Point mutations in a minibinder against MOB kinase activator 2-like

The target was MOB kinase activator 2-like, from Deuterostomia.

Target sequence: MTQRFTSGSWTSGSKTKPNGKKPQAEEKKHYLDPEYTKVRVVDFDLKELVVLPREIDLNEWLASNTTTFFNLINLQYSTVSEFCTGDTCQAMTAYNTIFPWQDEKGKKTKCTAPQYVDFVMSLVQKLVTDEEIFPTKYGKEFPNSFESLVKKICRYLFHVLAHIYWAHFKETVALDLHGHLNTLYAHFIVFVREFNLVESKETCIMDDLAEVLCTPLPSAQNHVTER

Starting minibinder sequence: MKKKKKKKKKKILKKLIKELKKLYKVNKATLEFYSTLADPDSDDDDDGGFSDTVKEYIQKVIKKFNDWIDEFFDFLLEVIEERLEKE

Modelled complex:
């Protein structure tokens, strides 16, 4: 249904609605249905993918992974962006949380979800392509505030992922992209937890999903004999 | 002497190379999948079709990310392989 009028059309069609209930929070969490949470495109040990290798500079590792997650999250959102409109997503939300946009002056502004995502993707694209902030040349120094900047980026990227699950998971399933989304989120959340990039009080709205996705499937888990 | 520590470090670096190559392969496969979904020549008469604007944007992101991931992955592997050879 592309119509979003609520006053006139709803009264005329209320007689034949197939449900007789308001959605409950647990019923709206379709992304927790085991049919979907069992779907992943890779069976990697996510912890080994994110831990800092002893021979690699921390800022190089953070820069690489942050840029990777930015591009993958941008791609994933783009696949559902036509369903994310100012009418359907009047605020940037996930579950019971509204994420306000904070401009460079610190002023918090309520904006639609597509506006919020555009602000995030434009900001991050500018940052990751700036050679003074994200150097690509061998041996060039990162700014002193780089870790703080990575935390800011990851916080915004988490908001986008949470919104996709909350508002656009059905469309993601229809596109057969929920396995990619699950793998991306699991990888991202293990990464941000490894380096304390986003506070747990901010990610806890998705802890139920994180627990399911970050737990190895039982048959794959029984490979190790030295427990 | 520190021969056991050096050999253990070498084994860790070889494992890291293997895992980074798996990650690279997965990321490239994911990009190829998105490229297929956003093919400008694709038929968009089904319910999964994207608008021409979205297809163009996805292809632009894929191109930038492809160039970045190839350059950065080569950088990481070069650094790790140099460490492995010097050990």
């Amino acid at each position: 249904m592309t119509q979003r009028f609520t006053s006139g059309s709803w009264t005329s069609g209320s007689k034949t609605k197939p449900n007789g209930k308001k959605p409950q929070a647990e019923e709206k969490k379709h992304y927790l249905d085991p049919e979907y949470t069992k779907v992943r495109v890779v069976d990697f040990d996510l912890k080994e993918l994110v831990v800092l290798p002893r021979e690699i500079d921390l800022n190089e590792w953070l820069a690489s992974n942050t840029t990777t997650f930015f591009n993958l999250i941008n791609l994933q959102y783009s696949t559902v962006s036509e369903f994310c409109t100012g009418d359907t997503c009047q605020a940037m939300t996930a579950y019971n949380t509204i994420f306000p946009w904070q401009d460079e002056k610190g002023k918090k502004t309520k904006c639609t979800a597509p506006q919020y995502v555009d602000f995030v993707m434009s900001l991050v694209q500018k940052l990751v392509t700036d050679e003074e902030i994200f150097p690509t040349k061998y041996g060039k120094e990162f700014p002193n505030s780089f870790e703080s900047l990575v935390k800011k980026i990851c916080r915004y990227l988490f908001h986008v992922l949470a919104h996709i699950y909350w508002a656009h998971f059905k469309e993601t399933v229809a596109l057969d992209l929920h396995g990619h989304l699950n793998t991306l989120y699991a990888h991202f959340i293990v990464f941000v937890r490894e380096f304390n990039l986003v506070e747990s009080k901010e990610t806890c709205i998705m802890d139920d999903l994180a627990e399911v996705l970050c737990t190895p499937l039982p048959s794959a888990q029984n490979h190790v004999t030295e427990r | 002497m520190k021969k056991k520590k050096k050999k253990k470090k070498k084994k860790i670096l070889k494992k890291l190379i293997k895992e980074l190559k798996k990650l690279y392969k997965v990321n490239k496969a994911t990009l190829e999948f998105y490229s297929t979904l956003a093919d400008p020549d694709s038929d968009d008469d089904d319910d999964g079709g994207f608008s021409d604007t979205v297809k163009e944007y996805i292809q632009k992101v894929i191109k930038k990310f492809n160039d970045w991931i190839d350059e950065f992955f080569d950088f990481l592997l070069e650094v790790i392989e140099e460490r492995l050879e010097k050990e």

The structures and binding effects reported here, however plausible, were computed rather than measured.

Round 1 put arginine in place of the binder's Lys22, and predicted affinity was severely compromised. In the starting design, the first parent, this helix 1 lysine lay against target Phe44. Arginine keeps the charge but ends in a broader group, which may have fitted poorly there. The variant could not be placed reliably on the target and was dropped.

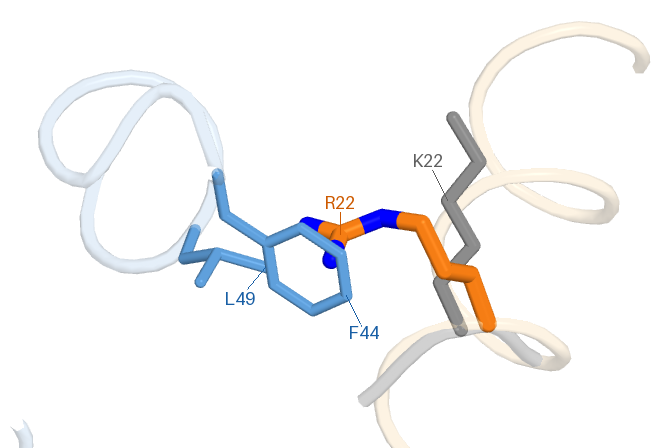
Arginine (orange) in place of binder Lys22 (gray), overlaid on the parent's pose, with target Phe44 and Leu49 in blue. Each close-up shows one of several predicted models, with close polar atoms joined by dashes; the discussion ignores those that don't recur across predictions.

In round 2, tyrosine in place of binder Leu16 likely lost to the parent on predicted binding, by a wide margin. The leucine, in helix 1, had rested on target Pro53. A larger ring with a polar tip may have crowded that contact, although no dependable model of the complex emerged to show it.

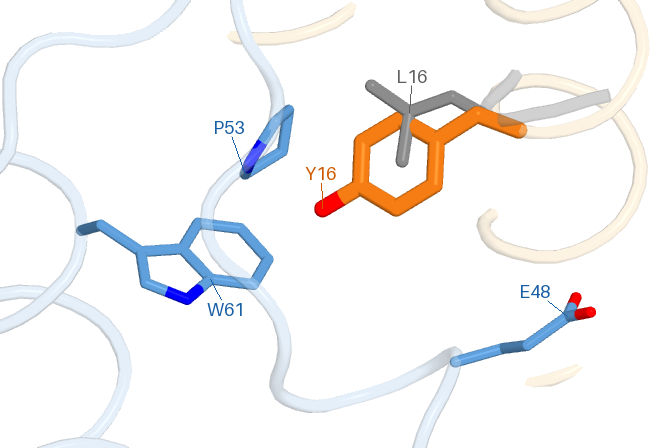
Tyrosine in place of binder Leu16, overlaid on the parent's pose, with target Glu48, Pro53 and Trp61.

When round 3 put aspartate in place of binder Phe72, predicted affinity rose sharply. The phenylalanine, in helix 3, had pressed against target Ser64. Aspartate kept that contact and added a hydrogen bond, suggesting that the serine was better matched by a small acceptor than by a nonpolar ring. Elsewhere, binder Val79 gained contact with target Tyr138, while binder Lys9 lost its salt bridge to target Glu55. This variant became the parent.

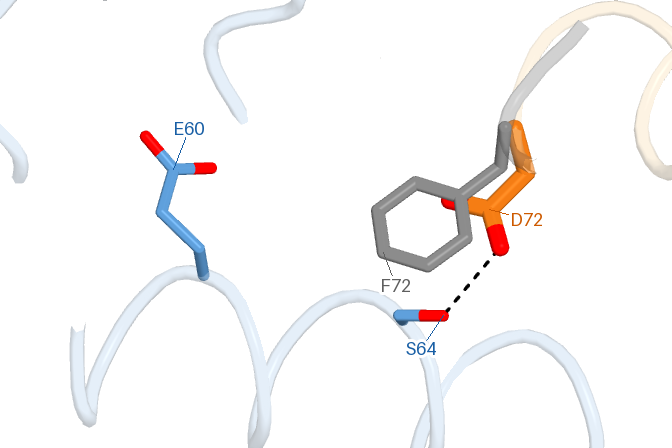
Aspartate in place of binder Phe72, with target Glu60 and Ser64.

Round 4 tested leucine in place of binder Gly49: computed binding deteriorated greatly relative to the parent. This loop glycine had made no lasting contact with the target, and the variant had no well-defined binding position. Glycine takes little room and permits unusual backbone angles, and the loop may have needed either property.

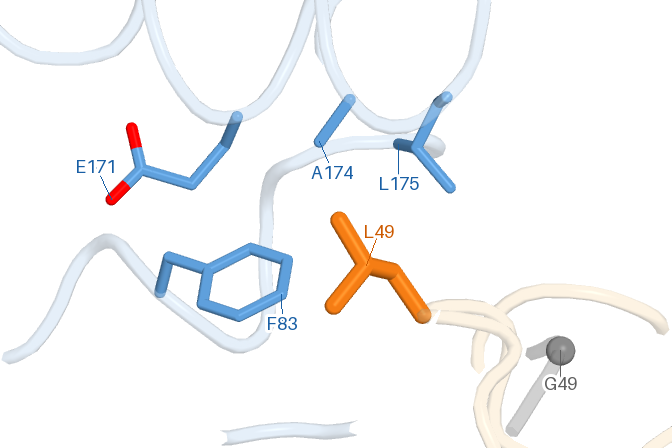
Leucine in place of binder Gly49, overlaid on the parent's pose, with target Phe83, Glu171, Ala174 and Leu175.

In round 5, glutamine in place of binder Tyr57 was predicted to be roughly neutral for binding. The helix 3 tyrosine had hydrogen-bonded to target Asn74 and lain against both it and Ser78, whereas glutamine only grazed them. The binder shifted, its Lys22 gaining a hydrogen bond to the backbone of target Asp43 and its Val79 leaving target Tyr138. The gain may have offset the losses, and the parent was kept.

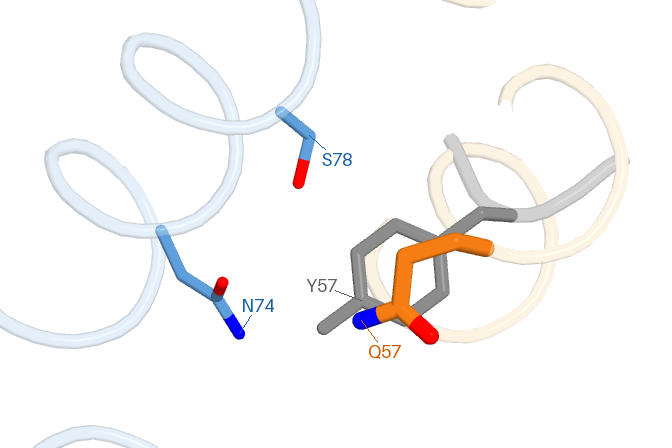
Glutamine in place of binder Tyr57, with target Asn74 and Ser78.

Modeling in round 6 suggested that, with serine in place of Asn27, the binder lost much of its affinity. The helix 1 asparagine had only brushed target Thr68 and Leu72, yet the serine variant yielded no trustworthy bound arrangement. Such light contacts did not explain so large a loss.

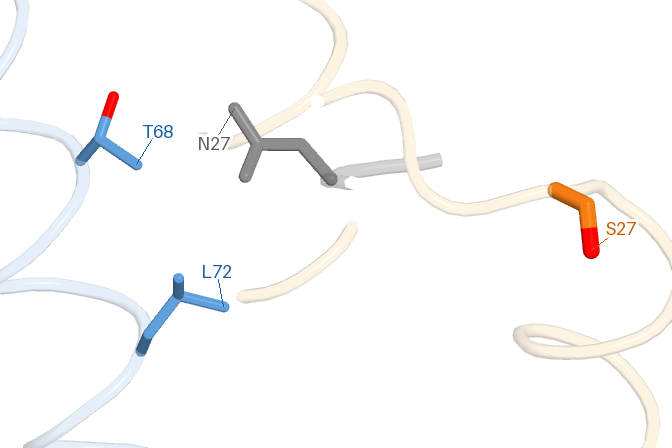
Serine in place of binder Asn27, overlaid on the parent's pose, with target Thr68 and Leu72.

Round 7 put methionine in place of binder Ile58, and predicted affinity was improved. From helix 3, isoleucine had touched target Ser78, while methionine reached Leu75 and Thr79 as well. Its longer, unbranched side chain probably followed the surface of this target helix more closely. Binder Ile62 also gained contact with target Leu75, and binder Glu19 with target Glu48. The mutation was carried forward alongside Asp72.

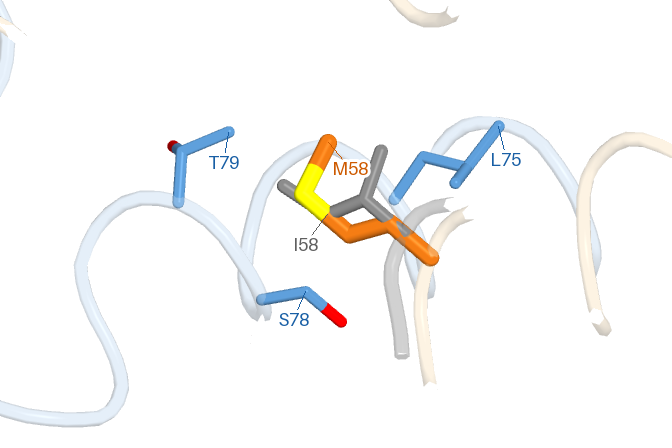
Methionine in place of binder Ile58, with target Leu75, Ser78 and Thr79.

In round 8, phenylalanine in place of binder Leu37 likely fell far behind the parent on predicted binding. The helix 1 leucine had made a nonpolar contact with target Leu177. Phenylalanine is also nonpolar, so its bulk or rigid shape may have been the difficulty, but the variant's placement was too uncertain to tell.

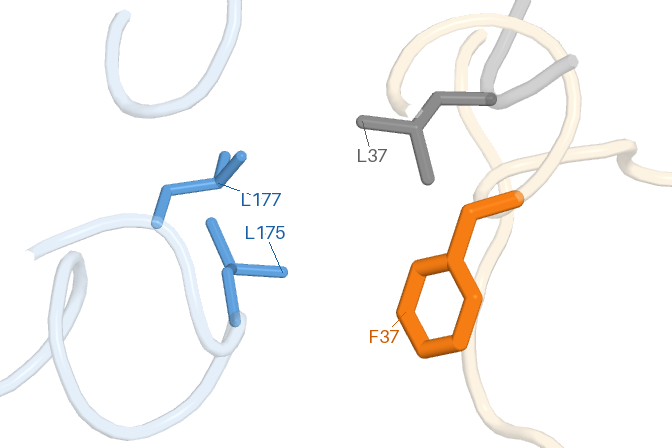
Phenylalanine in place of binder Leu37, overlaid on the parent's pose, with target Leu175 and Leu177.

When round 9 put phenylalanine in place of binder Tyr34, predicted affinity held about level. The ring, in helix 1, stayed against target Leu75 and Thr79, but removing the hydroxyl ended the hydrogen bond to target Gln76. Binder Glu19 also parted from target Glu48. The hydrogen bond thus appeared to add little, perhaps because water can satisfy the same groups. Tyrosine was retained.

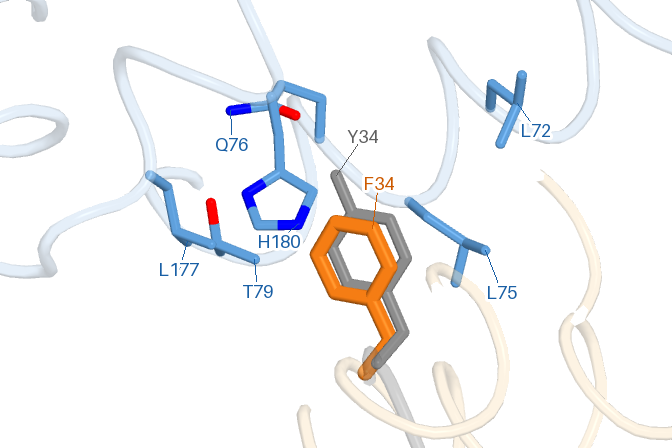
Phenylalanine in place of binder Tyr34, with target residues including Leu75, Gln76 and Thr79.

Round 10 tested histidine in place of binder Phe65: computed binding stayed close to the parent's. The helix 3 phenylalanine had covered target Thr68, Asn71 and Leu72. Histidine kept the first two and hydrogen-bonded to Asn71, but no longer reached Leu72. Binder Tyr34 and Val61 gained contacts with target Gln76 and Asn71, respectively, while binder Glu19 left target Glu48. These changes seemed to balance in this parent, and the mutation was not adopted.

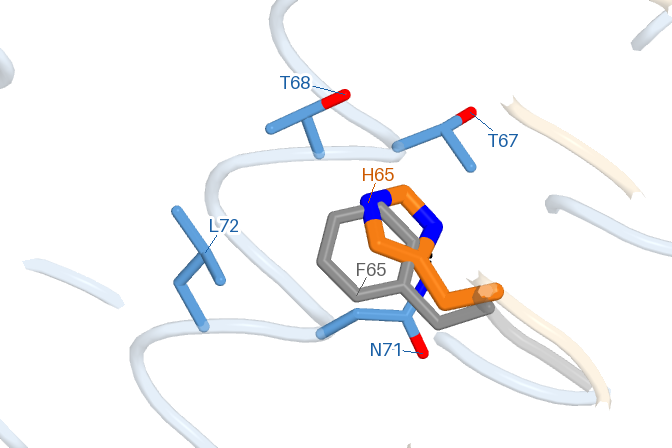
Histidine in place of binder Phe65, with target Thr67, Thr68, Asn71 and Leu72.

In round 11, serine in place of binder Glu32 was predicted to help binding. Neither residue at this helix 1 position touched the target consistently, so the effect was presumably indirect. Binder Thr30 gained contact with target Leu72, and binder Phe75 with target Thr136. However, binder Leu16 and Glu19 left target Pro53 and Glu48, and binder Glu87 approached the similarly charged target Glu55. These mixed changes gave no clear explanation. Ser32 joined Met58 and Asp72 in the parent.

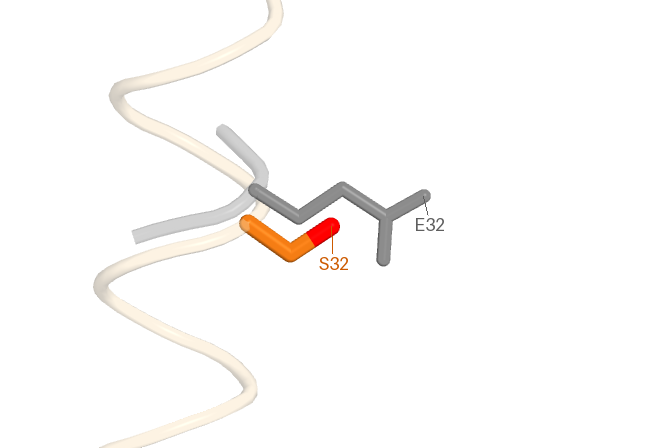
Serine in place of binder Glu32, with no target residue near enough to draw.

Modeling in round 12 suggested that, with leucine in place of Ile12, the binder lost affinity. The helix 1 isoleucine had leaned on target Arg54, whereas leucine found no regular partner. Because the two are the same size, the position of the branch may have mattered. Binder Thr30 and Glu78 also lost contact with target Leu72 and Tyr138, and binder Arg83 lost its salt bridge to target Glu60.

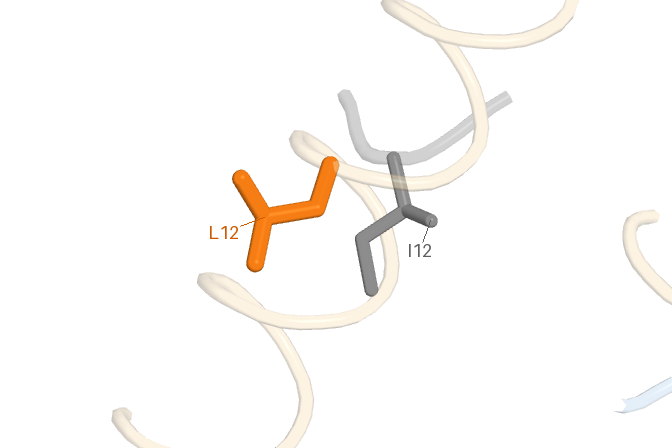
Leucine in place of binder Ile12, with the parent overlaid on the new pose and no target residue near enough to draw.

Round 13 put leucine in place of binder Ile80, and predicted affinity was essentially unaltered. Both side chains sat against target Glu55 and Ile56, suggesting that this helix 3 site accepted either aliphatic shape. Binder Glu87 lost a salt bridge to target Arg54 but also escaped the like charge of target Glu55, changes that may have cancelled. The parent was kept.

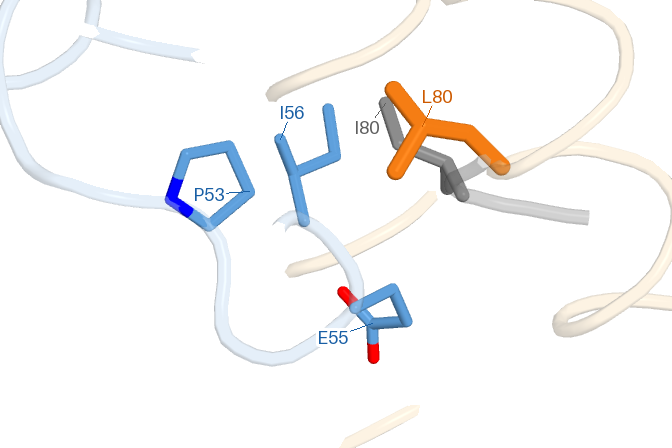
Leucine in place of binder Ile80, with the parent overlaid on the new pose, beside target Pro53, Glu55 and Ile56.

In round 14, glutamine in place of binder Phe50 likely lost to the parent on predicted binding. The loop phenylalanine had spanned target Thr79 and Leu175. Glutamine still touched Thr79 and hydrogen-bonded to its backbone, but gave up Leu175. Among other shifts, binder Ser51 gained a backbone hydrogen bond with target Glu82, while binder Leu23, Tyr57 and Glu78 left target Leu49, Ser78 and Tyr138, respectively. The new polar bonds apparently did not repay the lost packing.

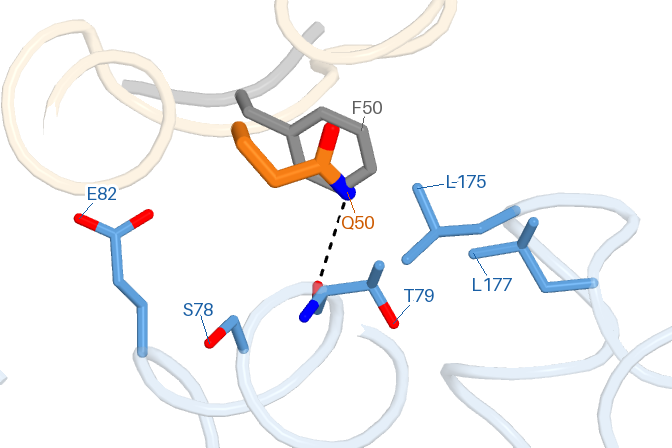
Glutamine in place of binder Phe50, with target residues including Thr79, Glu82 and Leu175.

When round 15 put glutamate in place of binder Lys25, predicted affinity fell. Neither side chain at this helix 1 position engaged the target steadily. Binder Leu16 regained target Pro53, but binder Thr30, Phe75 and Glu78 lost their respective contacts with target Leu72, Thr136 and Tyr138. The charge reversal may have acted at a distance, since no direct contact accounted for the result.

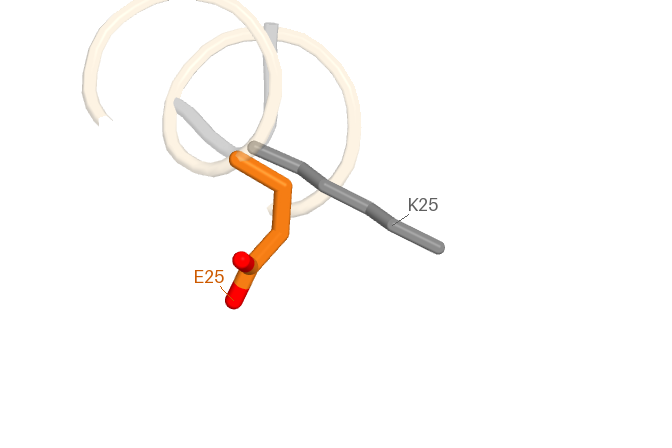
Glutamate in place of binder Lys25, with no target residue near enough to draw.

Round 16 tested alanine in place of binder Lys60: computed binding deteriorated relative to the parent. This helix 3 position had no persistent target contact before or after. Binder Leu16 again met target Pro53, while binder Thr30, Phe75 and Glu78 separated from target Leu72, Lys137 and Tyr138, respectively. How the mutation produced these distant changes was unclear.

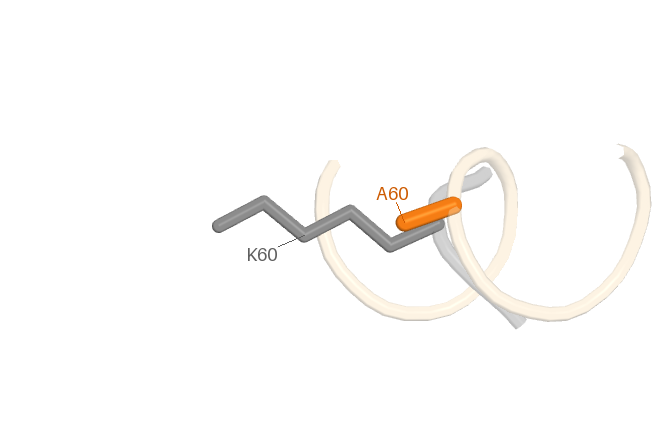
Alanine in place of binder Lys60, with no target residue near enough to draw.

In round 17, histidine in place of binder Phe65, now in the parent carrying Ser32, was predicted to hinder binding severely. As in round 10, histidine touched target Thr68 and Asn71, hydrogen-bonded to Asn71 and lost Leu72. This time nothing was gained elsewhere, and binder Thr30, Asp72 and Val79 lost packing against target Leu72, Ser64 and Ile56, respectively. The local contacts could not explain the differing outcomes, so tolerance of histidine may have depended on how the rest of the binder sat. Phenylalanine was retained.

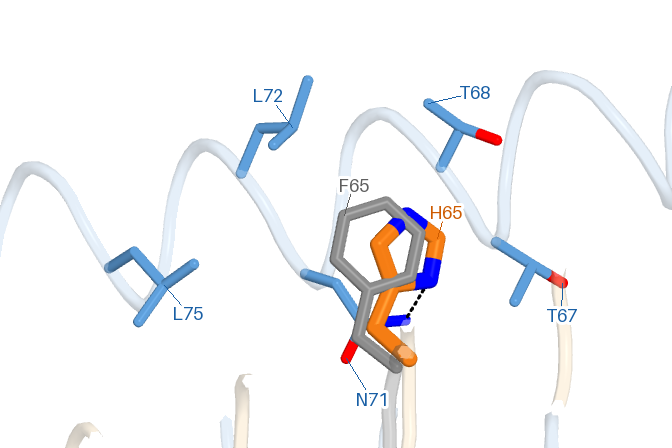
Histidine in place of binder Phe65, with target Thr67, Thr68, Asn71, Leu72 and Leu75.

The best design overall came from round 11 and carried serine in place of Glu32, methionine in place of Ile58 and aspartate in place of Phe72. It was predicted to bind far better than the starting design, and its interface was modeled with confidence.

Final sequence: MKKKKKKKKKKILKKLIKELKKLYKVNKATLSFYSTLADPDSDDDDDGGFSDTVKEYMQKVIKKFNDWIDEDFDFLLEVIEERLEKE

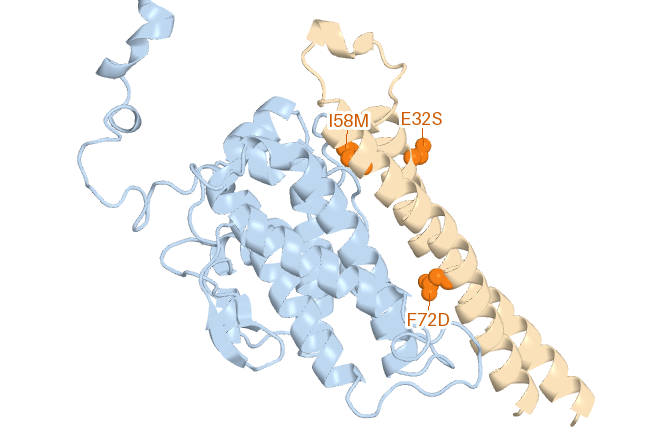
The final complex, with the target in pale blue, the binder in pale orange and the mutated side chains Ser32, Met58 and Asp72 as orange spheres.

Taken together, the predictions favored a small hydrogen-bond acceptor at binder position 72, facing target Ser64, and a long, flexible nonpolar side chain at position 58, near target Leu75. They also favored phenylalanine at binder position 50, against target Thr79 and Leu175, and, less consistently, at 65, against target Leu72. Aliphatic residues suited binder positions 12 and 16, near target Arg54, and 37, against target Leu177. Binder position 34 accepted tyrosine or phenylalanine, 57 tyrosine or glutamine, and 80 isoleucine or leucine. The modeled interface also rested on untested positions, including binder Phe75 and Val79 against target Tyr138, and binder Arg83 paired with target Asp57 and Glu60.

The predictions argued against the bulkier replacements tried at binder positions 16, 22, 37 and 49, and gave no advantage to trading contact with a target leucine for a hydrogen bond. Where the binder had little or no direct contact, they favored serine at 32 and keeping Lys25, Asn27, Gly49 and Lys60.